Biochemist: The target is a YbjN domain-containing protein from Eubacteriales: MERSKQIMDALEALLREQGFDVQPDGRLDEHPGVNMLIPLQEDGTELVFAELHFITGPQGFDVIQLYTTLVGELQPQAAAETAKAIAVWNQDLLLGAFALRDDRQLYHRYCLTVPRSLAPGQAAALALDAFSFILGQIAEYHGDALLLASGTTFEALCAMD

The starting design is a 63-residue minibinder: SPRNFSEPAQAFLVELARGFLTRFAESNGMSAERAERILAAIAADPNGHWEDIIELKYELARQ

Structure prediction before any mutation:
């Protein structure tokens, strides 16, 4: 079994043990991955969509990309205010960054390097720890992201804080 | 196992589908009218169309 599949199978198992609703992404055979729809609140609200993929780069450089969508479709008028907000928020993040795709989707992206010396289970545990930390970061901003997506200006949002 | 998404999760799935489908339609020359009909079908039963939403995401990732 290839190392990438061993790692991502182990990560899938760990995520399921944590209670995540994990769906394998078999359409990217070269880059095995998982998809998760994750509620950030106990009442099942404030959802994000996470895509975790193993990427083997040149020279055997291994990465797990942690890509999490917060807002699936921004209103066109919200893109500029959201861009202002994430430029400020990113200064305080320890892992990864928020970004906009096509001025429509707000996401967070982090590429975790995976040492070749790690056993697949250790690599999976490292990825789970990074992902858990990233979800904590996202949860701090998700409510504000939803307000921006609905038309609140960044200035108004800052006045509320 | 059966897909039984909560009401908030179903709403978010429709939002994701709209975003993915809009990009897919633009990239493939699909009319806005056809895109809206596909989205309406997804919105009527997000639980039954989860795999279709993943397929849209996959096709976009290949571009």
């Amino acid at each position: 079994m290839e190392r990438s599949k061993q790692i991502m199978d182990a990560l899938e198992a760990l995520l399921r043990e944590q209670g995540f609703d994990v769906q394998p992404d078999g359409r990217l055979d070269e880059h095995p991955g998982v998809n998760m729809l994750i509620p950030l609140q106990e009442d099942g609200t404030e959802l994000v969509f996470a895509e975790l993929h193993f990427i083997t780069g040149p020279q055997g450089f291994d990465v797990i990309q942690l890509y999490t969508t917060l807002v699936g479709e921004l209103q066109p008028q919200a893109a500029a205010e959201t861009a202002k907000a994430i430029a400020v928020w990113n200064q305080d993040l320890l892992l990864g960054a928020f970004a906009l795709r096509d001025d429509r989707q707000l996401y967070h992206r982090y590429c975790l390097t995976v040492p070749r010396s790690l056993a697949p289970g250790q690599a999976a545990a490292l990825a789970l720890d990074a992902f858990s930390f990233i979800l904590g970061q996202i949860a701090e901003y998700h409510g504000d992201a939803l307000l921006l997506a609905s038309g609140t200006t960044f200035e108004a949002l800052c006045a509320m804080d | 196992s059966p897909r039984n998404f909560s009401e908030p999760a179903q709403a978010f799935l429709v939002e994701l589908a709209r975003g993915f489908l809009t990009r897919f339609a633009e990239s493939n020359g699909m009319s806005a009218e056809r895109a809206e009909r596909i989205l309406a079908a997804i919105a009527a039963d997000p639980n039954g169309h989860w795999e279709d939403i993943i397929e849209l995401k996959y096709e976009l990732a290949r571009q």

How does it sit?

Structural biologist: Its first helix lies across target strand residues L37, L47 and F49, while its third reaches target Q23, D25, F49 and E51. All structures and effects here come from a prediction model, not measurement, and real binding may differ.

Biochemist: What does the binder mutation F12L do?

Structural biologist: F12, in helix 1, rests against target L37, L47, V48 and F49. Leucine is predicted to weaken binding. No reliable pose emerges, but it may cover this hydrophobic patch less fully.

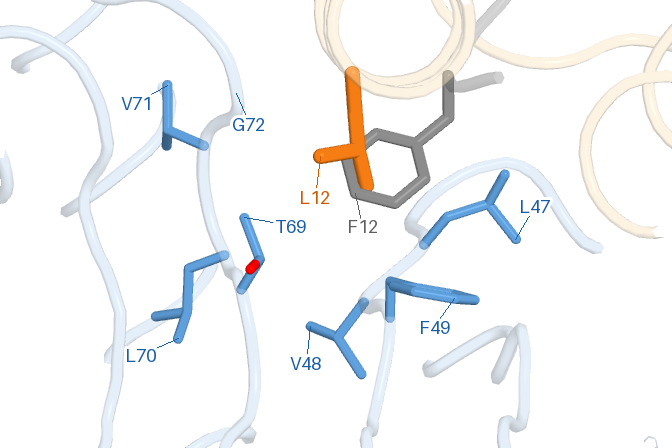
F12L near target L47, V48 and F49, with the old side chain gray, the new one orange and target residues blue. The close-ups each come from a single predicted structure, whose polar contacts are dashed; the text goes by what most predictions agree on, which may be fewer bonds.

Biochemist: And A9F, in the same helix?

Structural biologist: A9 touches target L47. Predicted affinity falls. The binder's placement is uncertain; perhaps the ring lacks room.

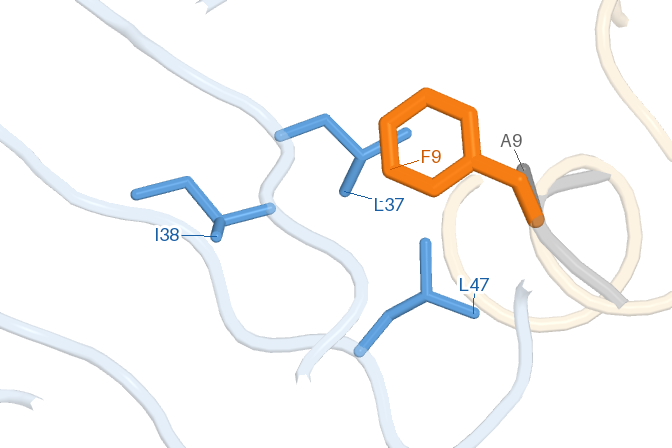
A9F laid onto the earlier design's pose, beside target L37 and L47.

Biochemist: What about R3Y?

Structural biologist: R3, in the opening loop, forms a salt bridge with target D21. The modelled interaction gets much stronger, and this design becomes the parent sequence for further mutations. Tyrosine lies against target P24, and binder F5 gains contact with target Q23. A ring against proline may seat the loop better than an exposed charge pair.

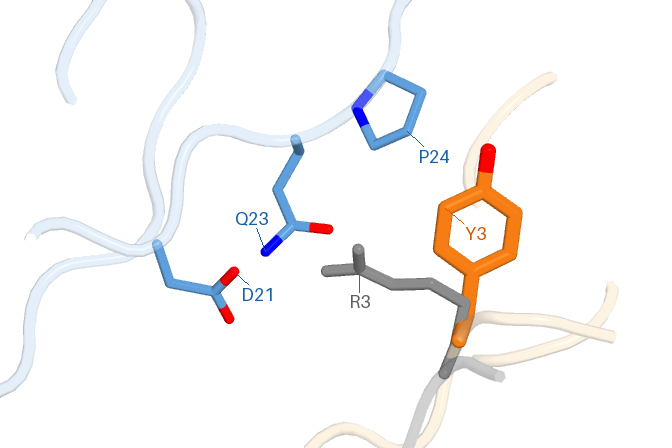
R3Y with target D21, Q23 and P24.

Biochemist: How do G19A and R23M fare together?

Structural biologist: In helix 1, G19 grazes target G72, E73 and Q105. R23 pairs with target D102 and hydrogen-bonds to Q105, though close to positively charged R101. Predicted affinity falls sharply, with no dependable pose. Crowding at 19 or lost polar contacts at 23 could be responsible.

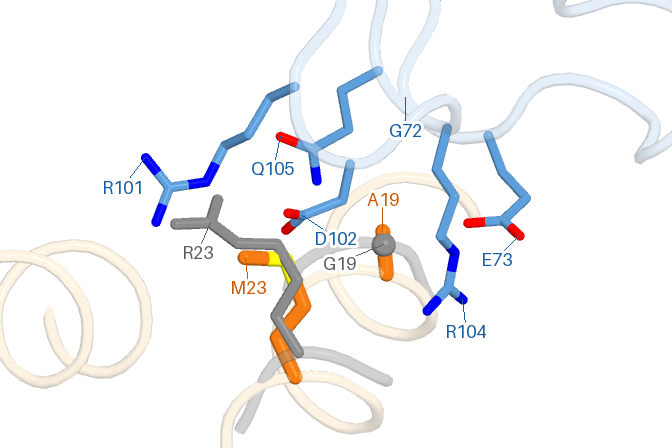
G19A and R23M with target G72, R101, D102 and Q105.

Biochemist: What happens with I54Y, in helix 3?

Structural biologist: I54 leans on target F49. The modelled interaction gets much weaker. Tyrosine meets target N35 instead, so losing the hydrophobic contact may outweigh gains elsewhere.

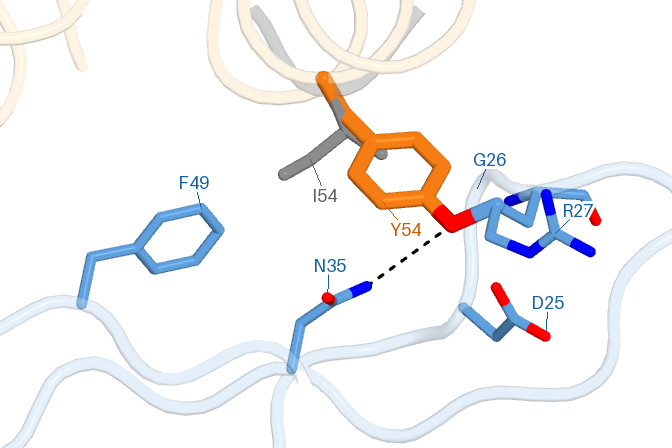
I54Y with target N35 and F49.

Biochemist: And F5T, in the opening loop?

Structural biologist: F5 covers target Q23 and L37. Threonine is predicted to weaken binding greatly. It makes no lasting contact, and binder Y3 leaves target P24, suggesting that F5 anchors the loop.

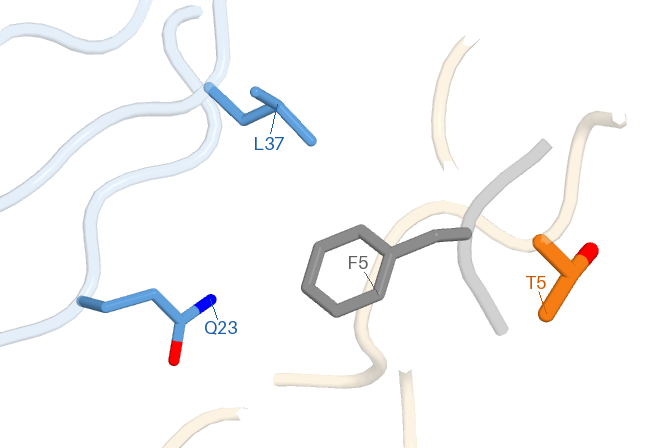
F5T with target Q23 and L37.

Biochemist: What about E55L with Y58F?

Structural biologist: In helix 3, E55 forms a salt bridge with target R27, while Y58 hydrogen-bonds to target D25 and H53. Predicted affinity falls. Leucine only brushes target R27 and L28, and phenylalanine rests on L28. The lost polar bonds probably matter, though neither mutation is isolated.

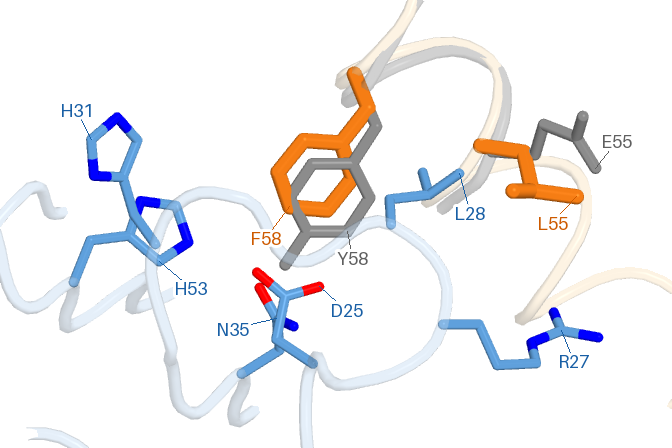
E55L and Y58F with target D25, R27, L28 and H53.

Biochemist: What does W50R do?

Structural biologist: W50, also in helix 3, contacts target Q23, L37 and F49 and hydrogen-bonds to the P24 backbone. A large drop in predicted affinity follows. The pose is unresolved, but a charged chain seems a poor substitute for a broad ring here.

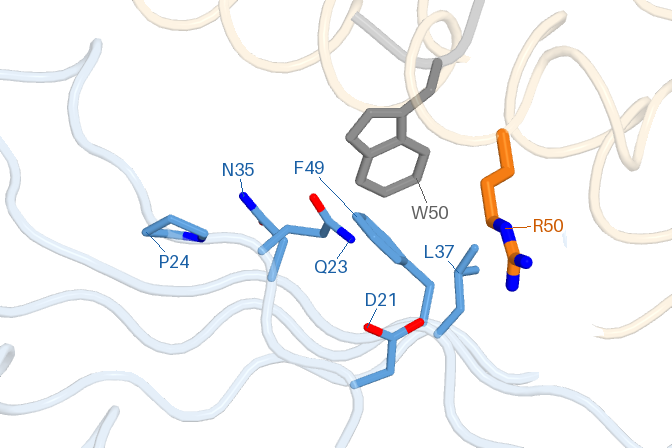
W50R with target Q23, P24, L37 and F49.

Biochemist: And E15Q with F20Y?

Structural biologist: In helix 1, E15 hydrogen-bonds to the target's G72 backbone, and F20 now touches target Q105. The pair is predicted to strengthen binding, and both join the parent sequence. Glutamine keeps that bond and adds contacts with target V71 and E73; tyrosine stays against Q105. Removing a negative charge near E73 might help, as might a hydroxyl near Q105, but this design cannot separate them.

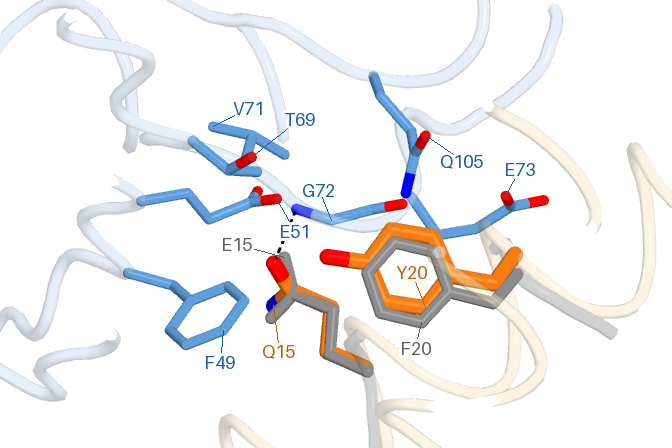
E15Q and F20Y with target V71, G72, E73 and Q105.

Biochemist: How about F12M with Y58R?

Structural biologist: F12 occupies its hydrophobic patch, now including target L70, and Y58 bonds to target D25 and H53. The modelled interaction gets far weaker. Methionine reaches target T69 but loses F49 and L70; arginine pairs with target D25 but loses H53. Either missing ring could explain it.

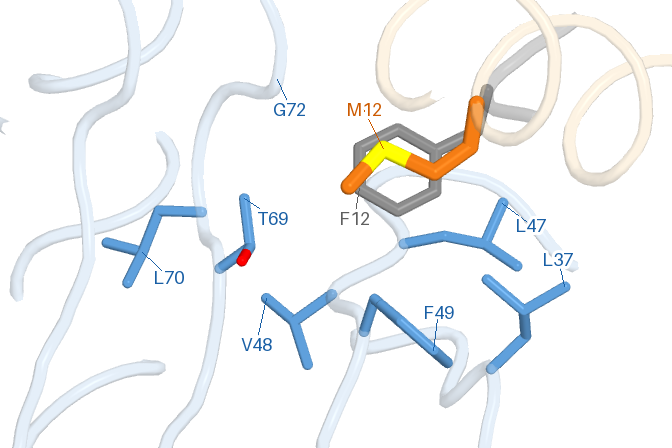
F12M with target L37, L47, F49 and L70.

Biochemist: What do L16T and R18G do?

Structural biologist: Along helix 1, L16 meets target F49 and T69, and R18 meets target E73. Predicted affinity falls steeply, leaving no trustworthy pose. Both replacements are smaller and less suited to a helix, so packing or helix stability may suffer.

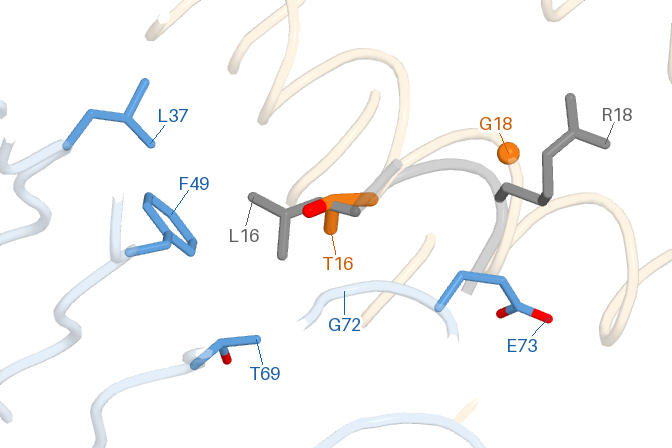
L16T and R18G with target F49, T69 and E73.

Biochemist: And P8Y with L16G?

Structural biologist: P8, early in helix 1, touches target loop residues G44 and T45; L16 sits against target F49 and T69. Together the mutations are predicted to weaken binding severely. Placement is uncertain, but tyrosine might crowd the loop, or glycine leave a gap.

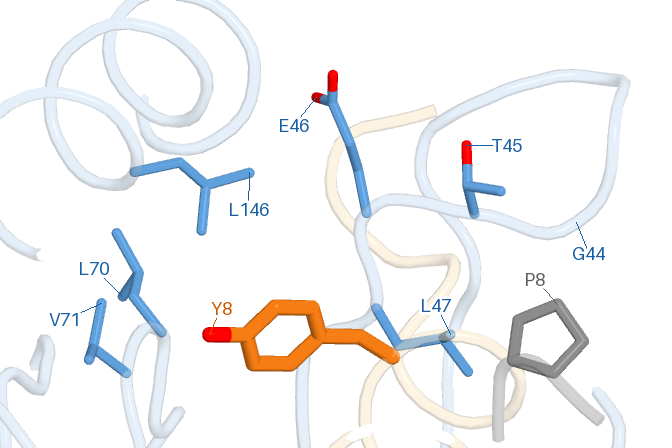
P8Y laid onto the earlier design's pose, near target G44 and T45.

Biochemist: What if Q15E restores the glutamate?

Structural biologist: Q15 contacts target V71, G72 and E73. Predicted affinity is essentially unchanged, and the parent sequence keeps Q15. Glutamate retains the G72 backbone bond, which suggests that either residue serves and that F20Y supplies most of the earlier pair's gain, although its contacts don't show why.

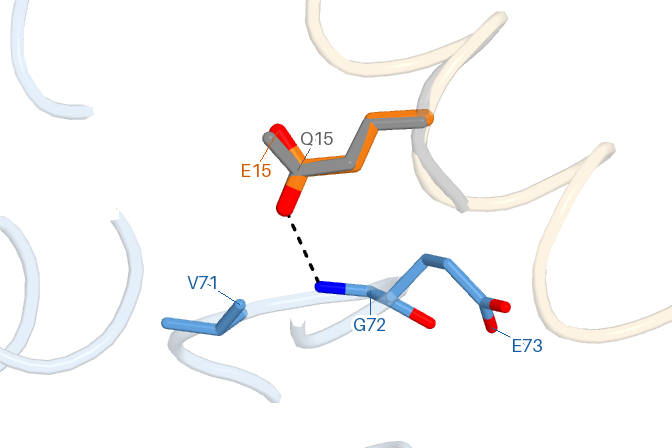
Q15E with target V71, G72 and E73.

Biochemist: And L16T alone?

Structural biologist: It replaces the leucine against target F49 and T69. The modelled interaction gets much weaker, even with binder R18 intact. No clear pose forms; short, polar threonine probably cannot match leucine's packing.

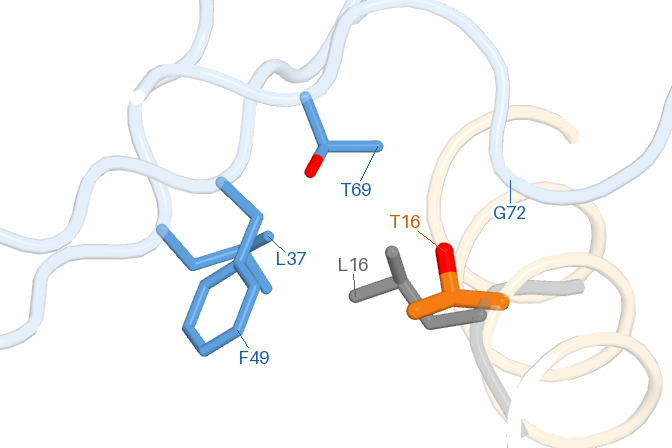
L16T with target F49 and T69.

Biochemist: What about A9I with Y20L?

Structural biologist: A9 now only skims target L37 and L47, while Y20 lies against target Q105. Predicted affinity falls a long way. Without a reliable pose, I can only suggest excess bulk at 9, as with A9F, or loss of the ring at 20.

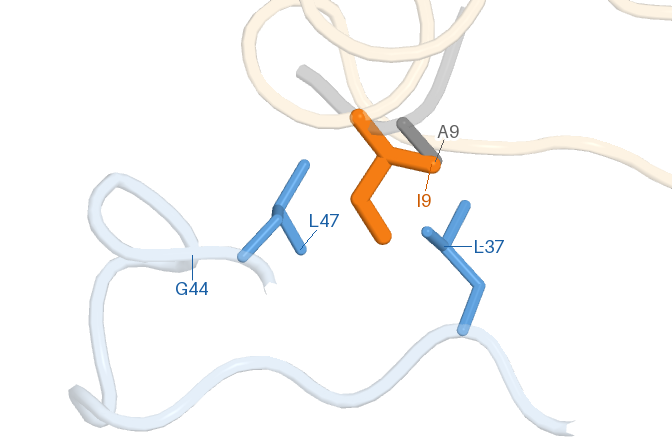
A9I with target L37, G44 and L47.

Biochemist: How does I54M fare?

Structural biologist: I54 still touches target F49. Predicted affinity rises, so M54 enters the parent sequence. Methionine keeps F49 and adds target N35, while binder K57 gains a salt bridge with target D25. Its flexible chain apparently spans both neighbours, whereas isoleucine and tyrosine each reach just one.

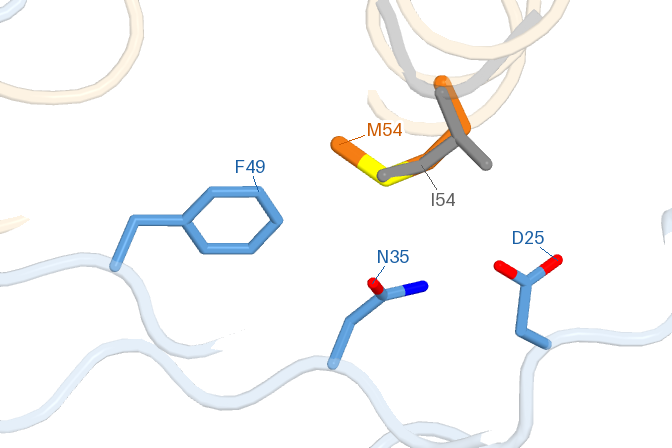
I54M with target D25, N35 and F49.

Biochemist: And F12I?

Structural biologist: F12 nestles among target L37, L47, V48, F49 and L70. Isoleucine is predicted to weaken binding greatly, and the pose is indeterminate. Taken with F12L, this suggests that hydrophobicity alone cannot replace the ring's shape.

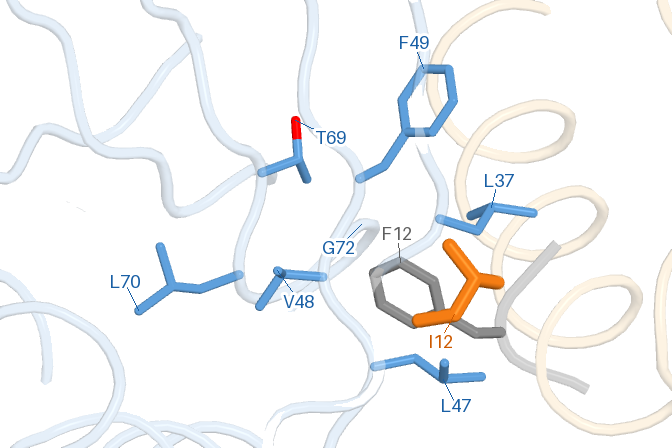
F12I with target L37, L47, F49 and L70.

Biochemist: Which design comes out best overall?

Structural biologist: The one carrying R3Y, E15Q, F20Y and I54M: SPYNFSEPAQAFLVQLARGYLTRFAESNGMSAERAERILAAIAADPNGHWEDIMELKYELARQ

Its interface is confidently modelled, and its predicted binding is far stronger than the starting design's.

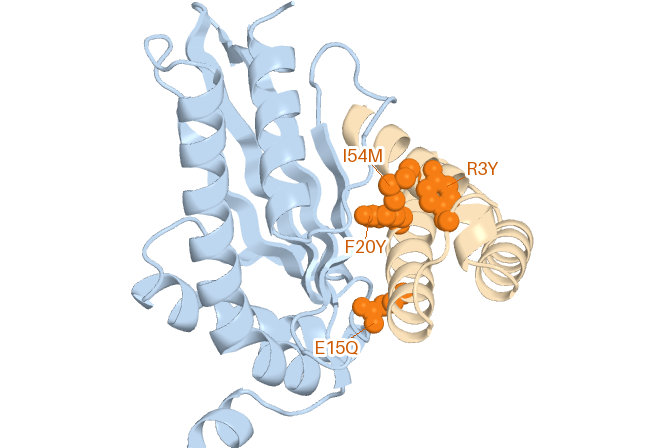
The final complex, with the target pale blue, the binder pale orange and side chains that differ from the start as orange spheres.

Biochemist: So what does this target want from a binder?

Structural biologist: The predictions favor hydrophobic cover over target L37, L47 and F49, supplied by aromatic F5, F12 and W50, leucine at 16 and flexible methionine at 54. Around that core, they favor tyrosine at binder position 3 and probably at 20, with either glutamine or glutamate at 15 bonding to the target backbone.

Evidence from paired mutations is less certain, but supports keeping binder R23 opposite target D102, E55 opposite target R27, and tyrosine at 58. The predictions argue against bulk at binder position 9, tyrosine at 54, aliphatic replacements at 12, threonine at 5 or 16, and arginine at 50.